# Shaping a minibinder against a fungal HD domain protein

The starting design is a helical minibinder of 64 residues that lays its first helix against an HD domain-containing protein from Agaricomycotina. Every structure and binding outcome here is computed, not measured.

Target sequence: MADNKSVLRGFRPVPLPVDRLNPKYAEATHLPVLDFKHDLEPLTPSSPLIEKAKEYLRQELPLPVWNHSHRAFYLSVALAKTQFPDWDFDPESYYLSCLFHDIGCTPKNLEATKLSFEWFGGMLTHNWLIKHESSQDMADLVAETIFRHTDFVKGEIHLHGQLIQLGTLMDNHGAHTHLINRATVDSIVEAFPRLDWNNGFADAMEREVELKPYSHTTCFEGAIWEKSRANEYMAKYEQHP

Starting design: MLPPALLFLLQLNGDDGDESLDDILARYYGADDDDEEARRKREEARREFLEDYPDPAERGARRR

Predicted complex (target, then binder):
């Protein structure tokens, strides 16, 4: 059962983009190795709501999307733990956000809606959480995190929104990798193989624009899929079936 | 206001590639110095980026 005070911490405002937080952000000085089994897996939240969500999402997410969602979670948790210790995020709502965040860009859902994938995914998730008895604040936090996970404009964002952007930009595009030890990434990818994700994500983004030439994805002018296919940091894992 | 695509590209800057702000702007707007419109856009975007990103250690190095 989620603590509402913990959920409210996820709404804490932070600058967007993350580079505006701290001059030392660009010069990380401590990159410990975090082993998945010993250091990251124990940080995974557990609740009846999470177990229901995982049961649902195992049916709805292709394996590459399931694995990406988990890599996004563990990459961002590693970043929070080592680089942003003052970020007191809510593990349950943040894990749910990561699990659901790409449900709008599955092959099924790209064709099921006229909405941009972020908006459909966030709406679907909000409805799902309310139906399964989450609080309004939990559903709002998770949905807002999904709505804004690709919203890179200048301004403010909530803590969970900044955190998921860090995890997804690192996984999809190799951004912010100076903030994490490669051995930590190796451990996460071993647990959740990429399964051609550089191309899988790029294909989904291209398909969205093909189906929805008005979608939010068009604002990137192709860069979002081009930089996914060209993700050199993750390329070594793409050669490992 | 910087275009969303450029803001996205700028967030990828500074990782293992060491691509400069000027390199990103040249890729986005075009590198042809004889194209006055492209040159103007690069200069305007450079100014806006450096004013909007308040990293004191990087601001002095990036303004020229």
């Amino acid at each position: 059962m989620a603590d509402n005070k913990s959920v409210l911490r996820g709404f804490r405002p932070v600058p967007l983009p993350v580079d505006r937080l701290n001059p030392k952000y660009a010069e990380a000085t401590h990159l410990p190795v975090l082993d998945f089994k010993h250091d990251l897996e124990p940080l995974t939240p557990s609740s009846p709501l999470i177990e229901k969500a995982k049961e649902y999402l195992r049916q709805e997410l292709p394996l590459p999307v399931w694995n990406h969602s988990h890599r996004a979670f563990y990459l961002s948790v590693a970043l929070a733990k080592t680089q942003f210790p003052d970020w007191d995020f809510d593990p349950e709502s943040y894990y749910l956000s990561c699990l659901f965040h790409d449900i709008g860009c599955t092959p099924k859902n790209l064709e099921a809606t006229k909405l941009s994938f972020e908006w459909f995914g966030g709406m679907l998730t909000h409805n799902w959480l309310i139906k399964h008895e989450s609080s309004q604040d939990m559903a709002d936090l998770v949905a807002e995190t999904i709505f804004r996970h690709t919203d890179f404009v200048k301004g403010e964002i909530h803590l969970h929104g900044q955190l998921i952007q860090l995890g997804t930009l690192m996984d999809n595009h190799g951004a912010h990798t100076h903030l994490i030890n490669r051995a930590t990434v190796d451990s996460i990818v071993e647990a959740f193989p990429r399964l051609d994700w550089n191309n899988g994500f790029a294909d989904a983004m291209e398909r969205e624009v093909e189906l929805k030439p008005y979608s939010h994805t068009t604002c990137f002018e192709g860069a979002i899929w081009e930089k996914s296919r060209a993700n050199e940091y993750m390329a070594k894992y793409e050669q490992h079936p | 206001m910087l275009p969303p695509a450029l803001l996205f590209l700028l967030q990828l800057n500074g990782d293992d590639g060491d691509e400069s702000l000027d390199d990103i702007l040249a890729r986005y707007y075009g590198a042809d110095d004889d194209d006055e419109e492209a040159r103007r856009k690069r200069e305007e975007a450079r100014r806006e980026f450096l004013e909007d990103y308040p990293d004191p250690a990087e601001r002095g190095a990036r303004r020229r």

On binder helix 1, Phe8 sits in a pocket lined by target Phe152, Leu169, His173, Phe220, Ala223, Ile224 and Lys227. Binder Ala5 forms a backbone hydrogen bond with target Cys219, and binder Asp15 bonds to the target's His176 to His178 stretch. Further along, binder Tyr28, Asp52 and Tyr53 meet target Glu221, Lys154 and Pro17, respectively.

Each mutant is compared with the parent sequence, the best design so far. Substitutions arrive in groups, so explanations for individual positions are inferences.

## Mutant 1

Q: What does L12V + F49Y + D55L + P56A do?

A: It outperforms the start in silico and becomes the parent sequence. Binder Val12 keeps leucine's contacts with target His173, Ala175 and Lys227. Binder Tyr49 now grazes target Asp19, which gains a salt bridge to the binder's unchanged Arg59. Positions 55 and 56 make no lasting contact before or after, so the benefit may be indirect.

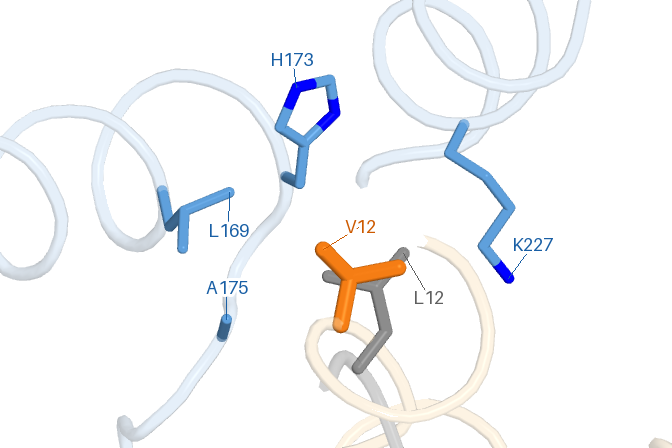
L12V, with the old side chain gray, the new one orange, and target Leu169, His173, Ala175 and Lys227 blue. In every panel, a dashed line is a polar contact in that particular model; the discussion ignores those that don't recur across predictions.

## Mutant 2

Q: How does L9A + D15E + Y53D + L55A compare?

A: By the model, it is far less likely to bind. Shortening binder Leu9 removes its contacts with target Ala223 and Lys227, and binder Glu15 loses aspartate's hydrogen bond to target His178. Binder Asp53 replaces a ring resting against target Pro17, Asp19 and Arg20 with a charge that probably repels that aspartate. The parent sequence stays.

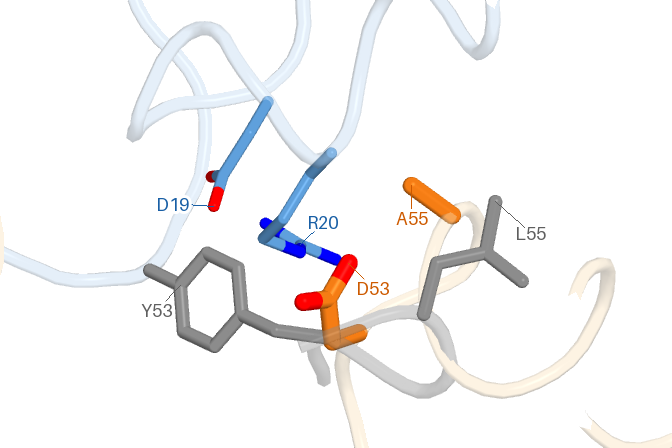
Y53D and L55A near target Asp19 and Arg20, with the old binder laid onto the new pose.

## Mutant 3

Q: What follows from A5V + F8Y + V12N + D52E?

A: This mutant underperforms heavily in silico and is dropped. It cannot be placed reliably on the target, so there are no new contacts to interpret. Plausibly, added polarity at binder positions 8 and 12 suits the largely hydrophobic pocket poorly.

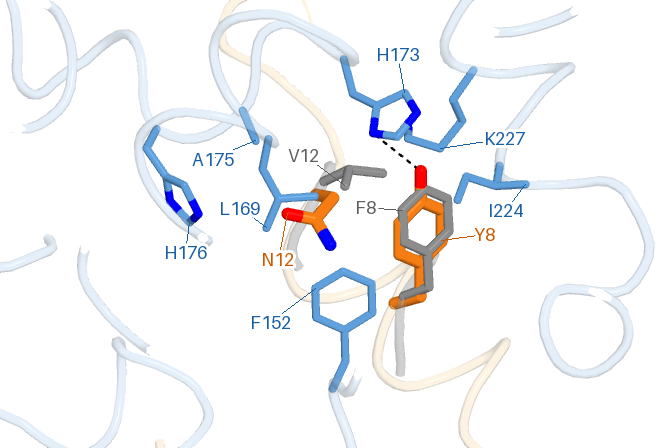
F8Y and V12N with target Phe152, Leu169, His173 and Lys227.

## Mutant 4

Q: And F8D + D15E + D16E + Y49E?

A: Binding is much less likely, by the model, and the parent sequence stands. Again no dependable placement emerges. Aspartate at binder position 8 removes the ring that filled the pocket, and burying a charge there would probably be costly.

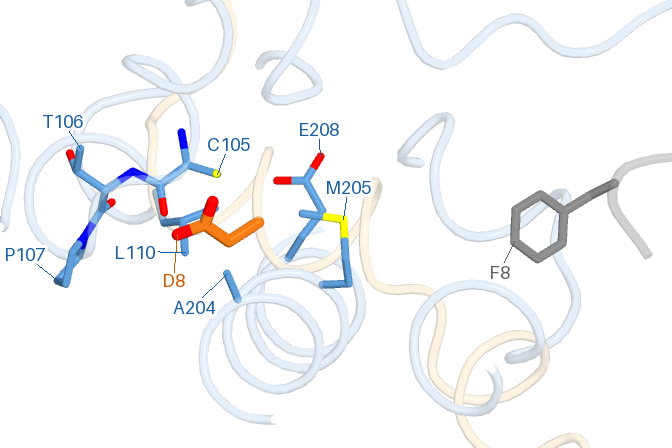
F8D, with the mutant laid onto the earlier design's pose and target Cys105, Pro107, Met205 and Glu208 drawn.

## Mutant 5

Q: Where does Q11D + Y28F + Y49W + D52E land?

A: It underperforms in silico and is set aside. Binder Asp11 exchanges glutamine's packing against target Pro17 and Leu169 for polar bonds to target Arg20 and His176. Binder Phe28 lacks the hydroxyl that bonded to target Glu221, and binder Arg59 loses its salt bridge. Binder Glu52 preserves the bridge to target Lys154, making it a less likely culprit.

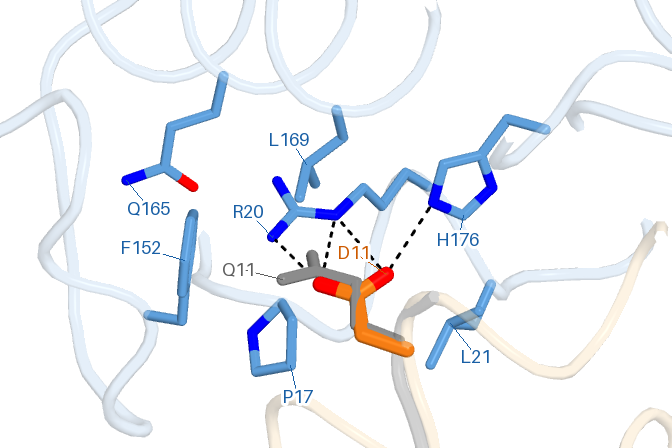
Q11D among target Pro17, Arg20, Leu169 and His176.

## Mutant 6

Q: What happens with Q11I + N13D + G60E?

A: The model finds it more likely to bind, and it becomes the parent sequence. Binder Ile11 lies against target Pro17 and Phe152, a nonpolar patch that plausibly prefers it to glutamine. Binder Asp13 forms a salt bridge with target Lys227, where asparagine made no stable contact, while position 60 stays off the interface. Elsewhere, binder Leu7 joins the nonpolar patch, and binder Tyr49 hydrogen-bonds to target Asp19.

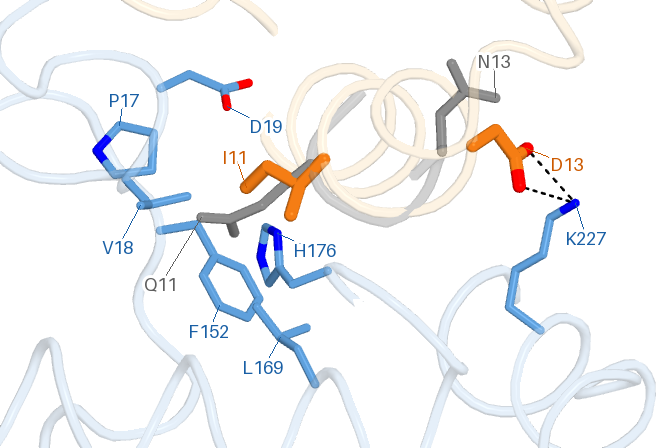
Q11I and N13D with target Pro17, Phe152 and Lys227.

## Mutant 7

Q: How does D13A + Y49F + Y53F + L55E fare?

A: In silico it underperforms, so nothing carries forward. In the parent sequence, binder Leu55 now nestles among target Asp19, Leu21, Pro23, Tyr25 and Ala26, with backbone hydrogen bonds to the first two. Glutamate reaches only the proline. Binder Ala13 and Phe49 also give up their polar bonds to target Lys227 and Asp19, and binder Phe53 only skims the surface.

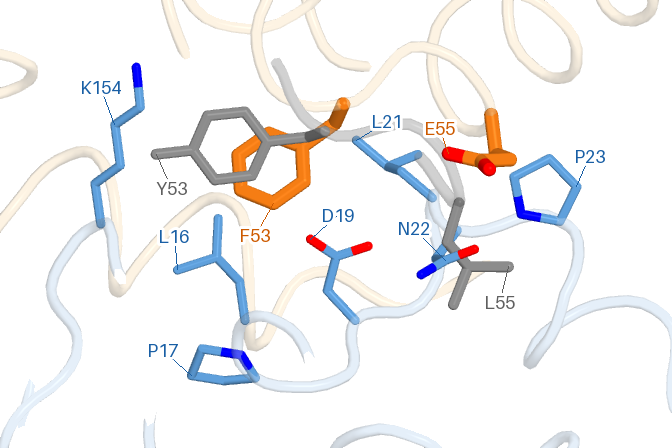
L55E and Y53F beside target Pro17, Asp19, Leu21 and Pro23.

## Mutant 8

Q: What should we expect from A5S + I11E + Y28R + Y49F?

A: It underperforms by a wide margin in silico and is not kept. Binder Ser5 loses the backbone bond to target Cys219, and binder Glu11 leaves the nonpolar patch to bond with target His176. Binder Phe49 lets go of target Asp19. A new salt bridge from binder Arg28 to target Glu221 apparently cannot compensate.

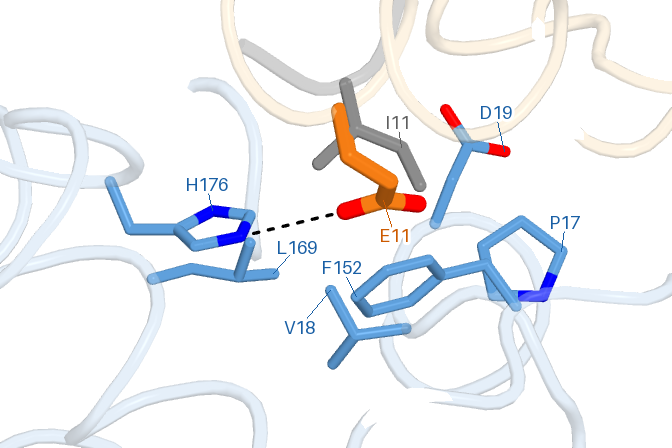
I11E with target Pro17, Phe152 and His176.

## Mutant 9

Q: Which way does A5S + V12L + L55D + R62E go?

A: By the model, it is far less likely to bind, leaving the parent sequence in place. Binder Ser5 keeps its backbone bond this time, and binder Leu12 touches the same residues as valine. Suspicion falls on binder Asp55, which loses both backbone bonds and much of leucine's packing while bringing negative charge near target Asp19.

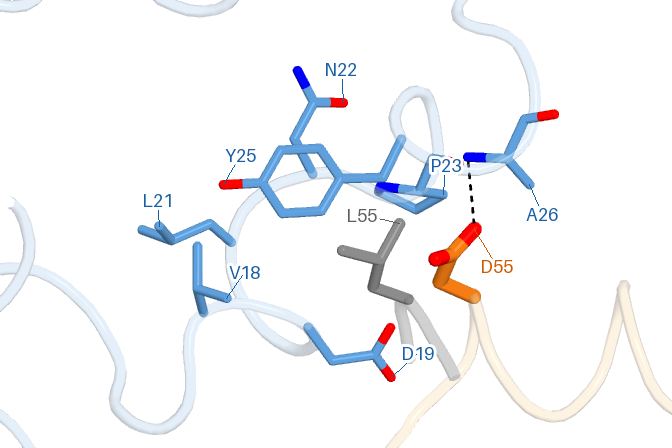
L55D with target Asp19, Leu21, Pro23, Tyr25 and Ala26.

## Mutant 10

Q: What about D13M + Y28R + Y49F + L55E?

A: It underperforms in silico and is discarded. Binder Met13 and Phe49 lose the bonds to target Lys227 and Asp19, although binder Arg28 again pairs with target Glu221. Binder Glu55 trades leucine's snug fit for a position near target Asp19, where repulsion is likely.

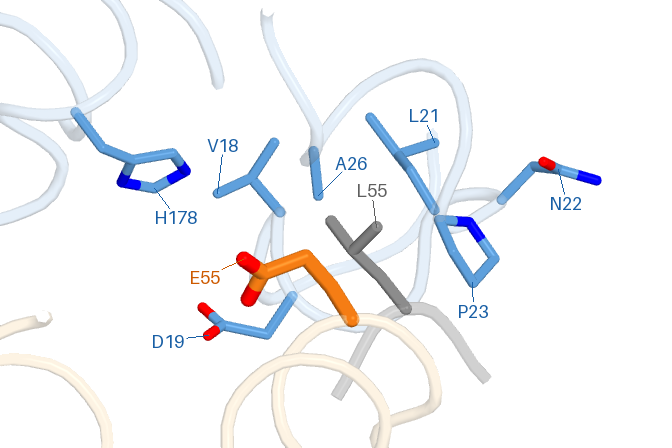
L55E near target Asp19, Leu21, Pro23 and Ala26.

## Mutant 11

Q: How does the design respond to L7F + L10I + L55R?

A: It becomes less likely to bind, by the model, so the parent sequence remains. Binder Arg55 gains a salt bridge to target Asp19 but loses the backbone bonds, suggesting that fit matters more here than complementary charge. Binder Phe7 may contribute too, since it contacts target Lys154 instead of the nonpolar patch.

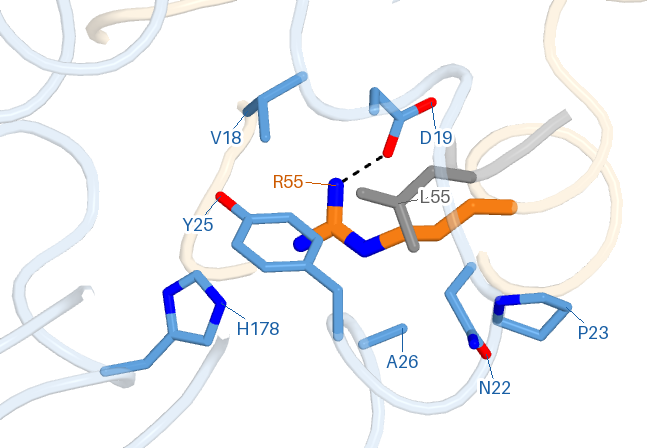
L55R with target Asp19, Pro23, Tyr25 and Ala26.

## Mutant 12

Q: What comes of L2I + D16N + A26D + E58R?

A: This mutant outperforms the parent sequence in silico and replaces it. Where aspartate only brushed the target, binder Asn16 hydrogen-bonds to the backbone of target Gly174, His176, Thr177 and His178, and to the last two side chains. An amide can both donate and accept hydrogen bonds, which may explain the fit. Binder Arg58 keeps glutamate's packing and adds a salt bridge to target Glu27. Positions 2 and 26 remain out of contact.

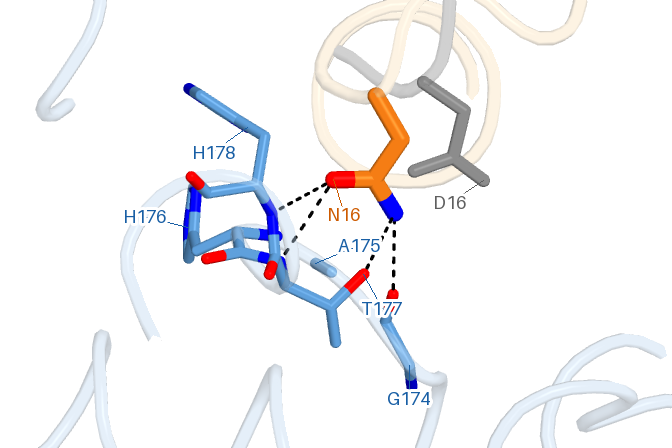
D16N beside target Gly174, His176, Thr177 and His178.

## Mutant 13

Q: Where does V12L + N16S + L55D + E60G leave us?

A: It underperforms sharply in silico, and we keep the parent sequence. The binder shifts, and neither its Ser16 nor its Asp55 holds a lasting contact. Losing both the hydrogen-bond network and the leucine anchor probably explains the drop, since position 12 keeps its partners.

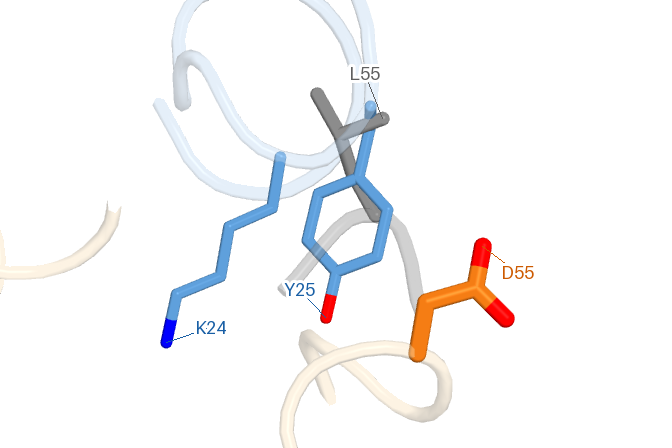
L55D near target Lys24 and Tyr25, with the old binder laid onto the new pose.

## Mutant 14

Q: What is the effect of I11E + I24V + R58E?

A: The model makes binding less likely, and the mutant is dropped. Binder Glu11 again leaves target Pro17 and Phe152 and bonds to target His176, seemingly a poor exchange. Binder Glu58 forfeits the salt bridge to target Glu27, while position 24 stays off the interface.

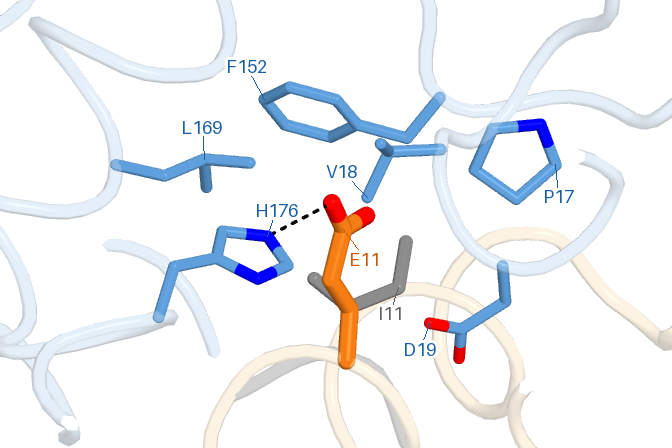
I11E among target Pro17, Phe152, Leu169 and His176.

## Mutant 15

Q: How does L9K + P54Y + R59W + R62Q perform?

A: It is much less likely to bind, by the model, and is not adopted. Each substitution sheds a contact. Binder Lys9 loses target Lys227, and binder Tyr54 loses target Arg20. Replacing the binder's two arginines removes a salt bridge to target Asp19 and a hydrogen bond to the backbone of target Ala26.

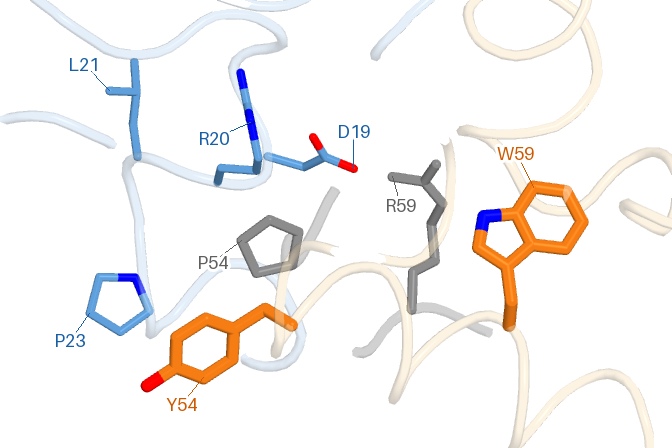
P54Y and R59W with target Asp19, Arg20, Leu21 and Pro23.

## Mutant 16

Q: What does L7F + F8W + I11T + V12Y bring?

A: It greatly underperforms in silico, and the parent sequence holds. Binder Trp8 retains phenylalanine's partners, and binder Tyr12 reaches target Phe152, Leu169 and His176. However, the binder shifts, its Thr11 lacks isoleucine's contact with target Phe152, and its Leu9 loses target Lys227. The larger rings may overcrowd this face of the helix.

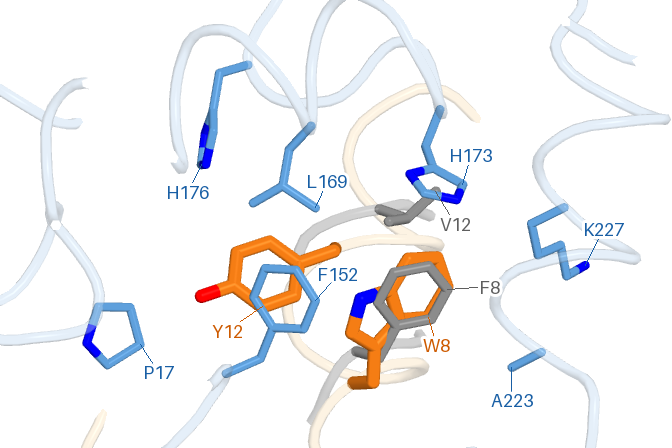
F8W and V12Y with target Phe152, Leu169, His173 and Lys227.

## What the target wants

The best design is mutant 12, which also carries the substitutions of mutants 1 and 6. It far outperforms the start in silico, and its interface is confidently predicted.

Final design: MIPPALLFLLIVDGDNGDESLDDILDRYYGADDDDEEARRKREEARREYLEDYPLAARREARRR

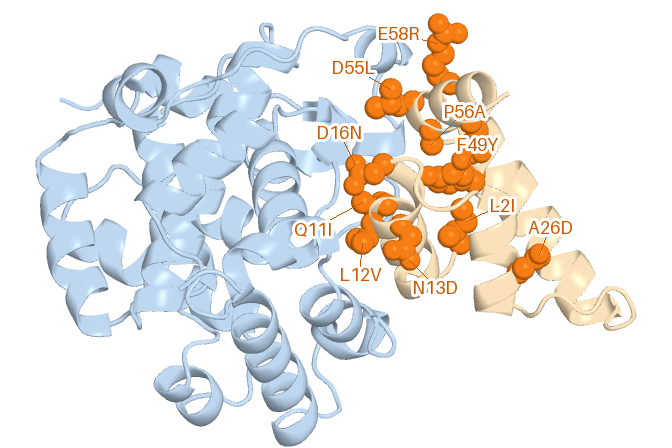
The final complex, with the target pale blue, the binder pale orange, and side chains that differ from the start as orange spheres.

On binder helix 1, the predictions favor Phe8 in the pocket, flanked by aliphatic Leu7, Leu9, Ile11 and Val12, with small Ala5 against target Cys219. On helix 4, they favor Leu55 as a second hydrophobic anchor, along the target's Val18 to Ala26 stretch.

Around these anchors they favor matched polar partners. Binder Asp13 pairs with target Lys227, binder Asp15 and Asn16 bond around target His176, and binder Tyr28 and Tyr49 reach target Glu221 and Asp19. Binder Arg58 and Arg59 answer target Glu27 and Asp19.

The predictions disfavor mutants with charge at binder position 55, acids at 8, 11 or 53, or extra aromatic bulk on helix 1, although no substitution is tested alone. Repeatedly, a new polar bond fails to rescue a mutant that gives up hydrophobic packing.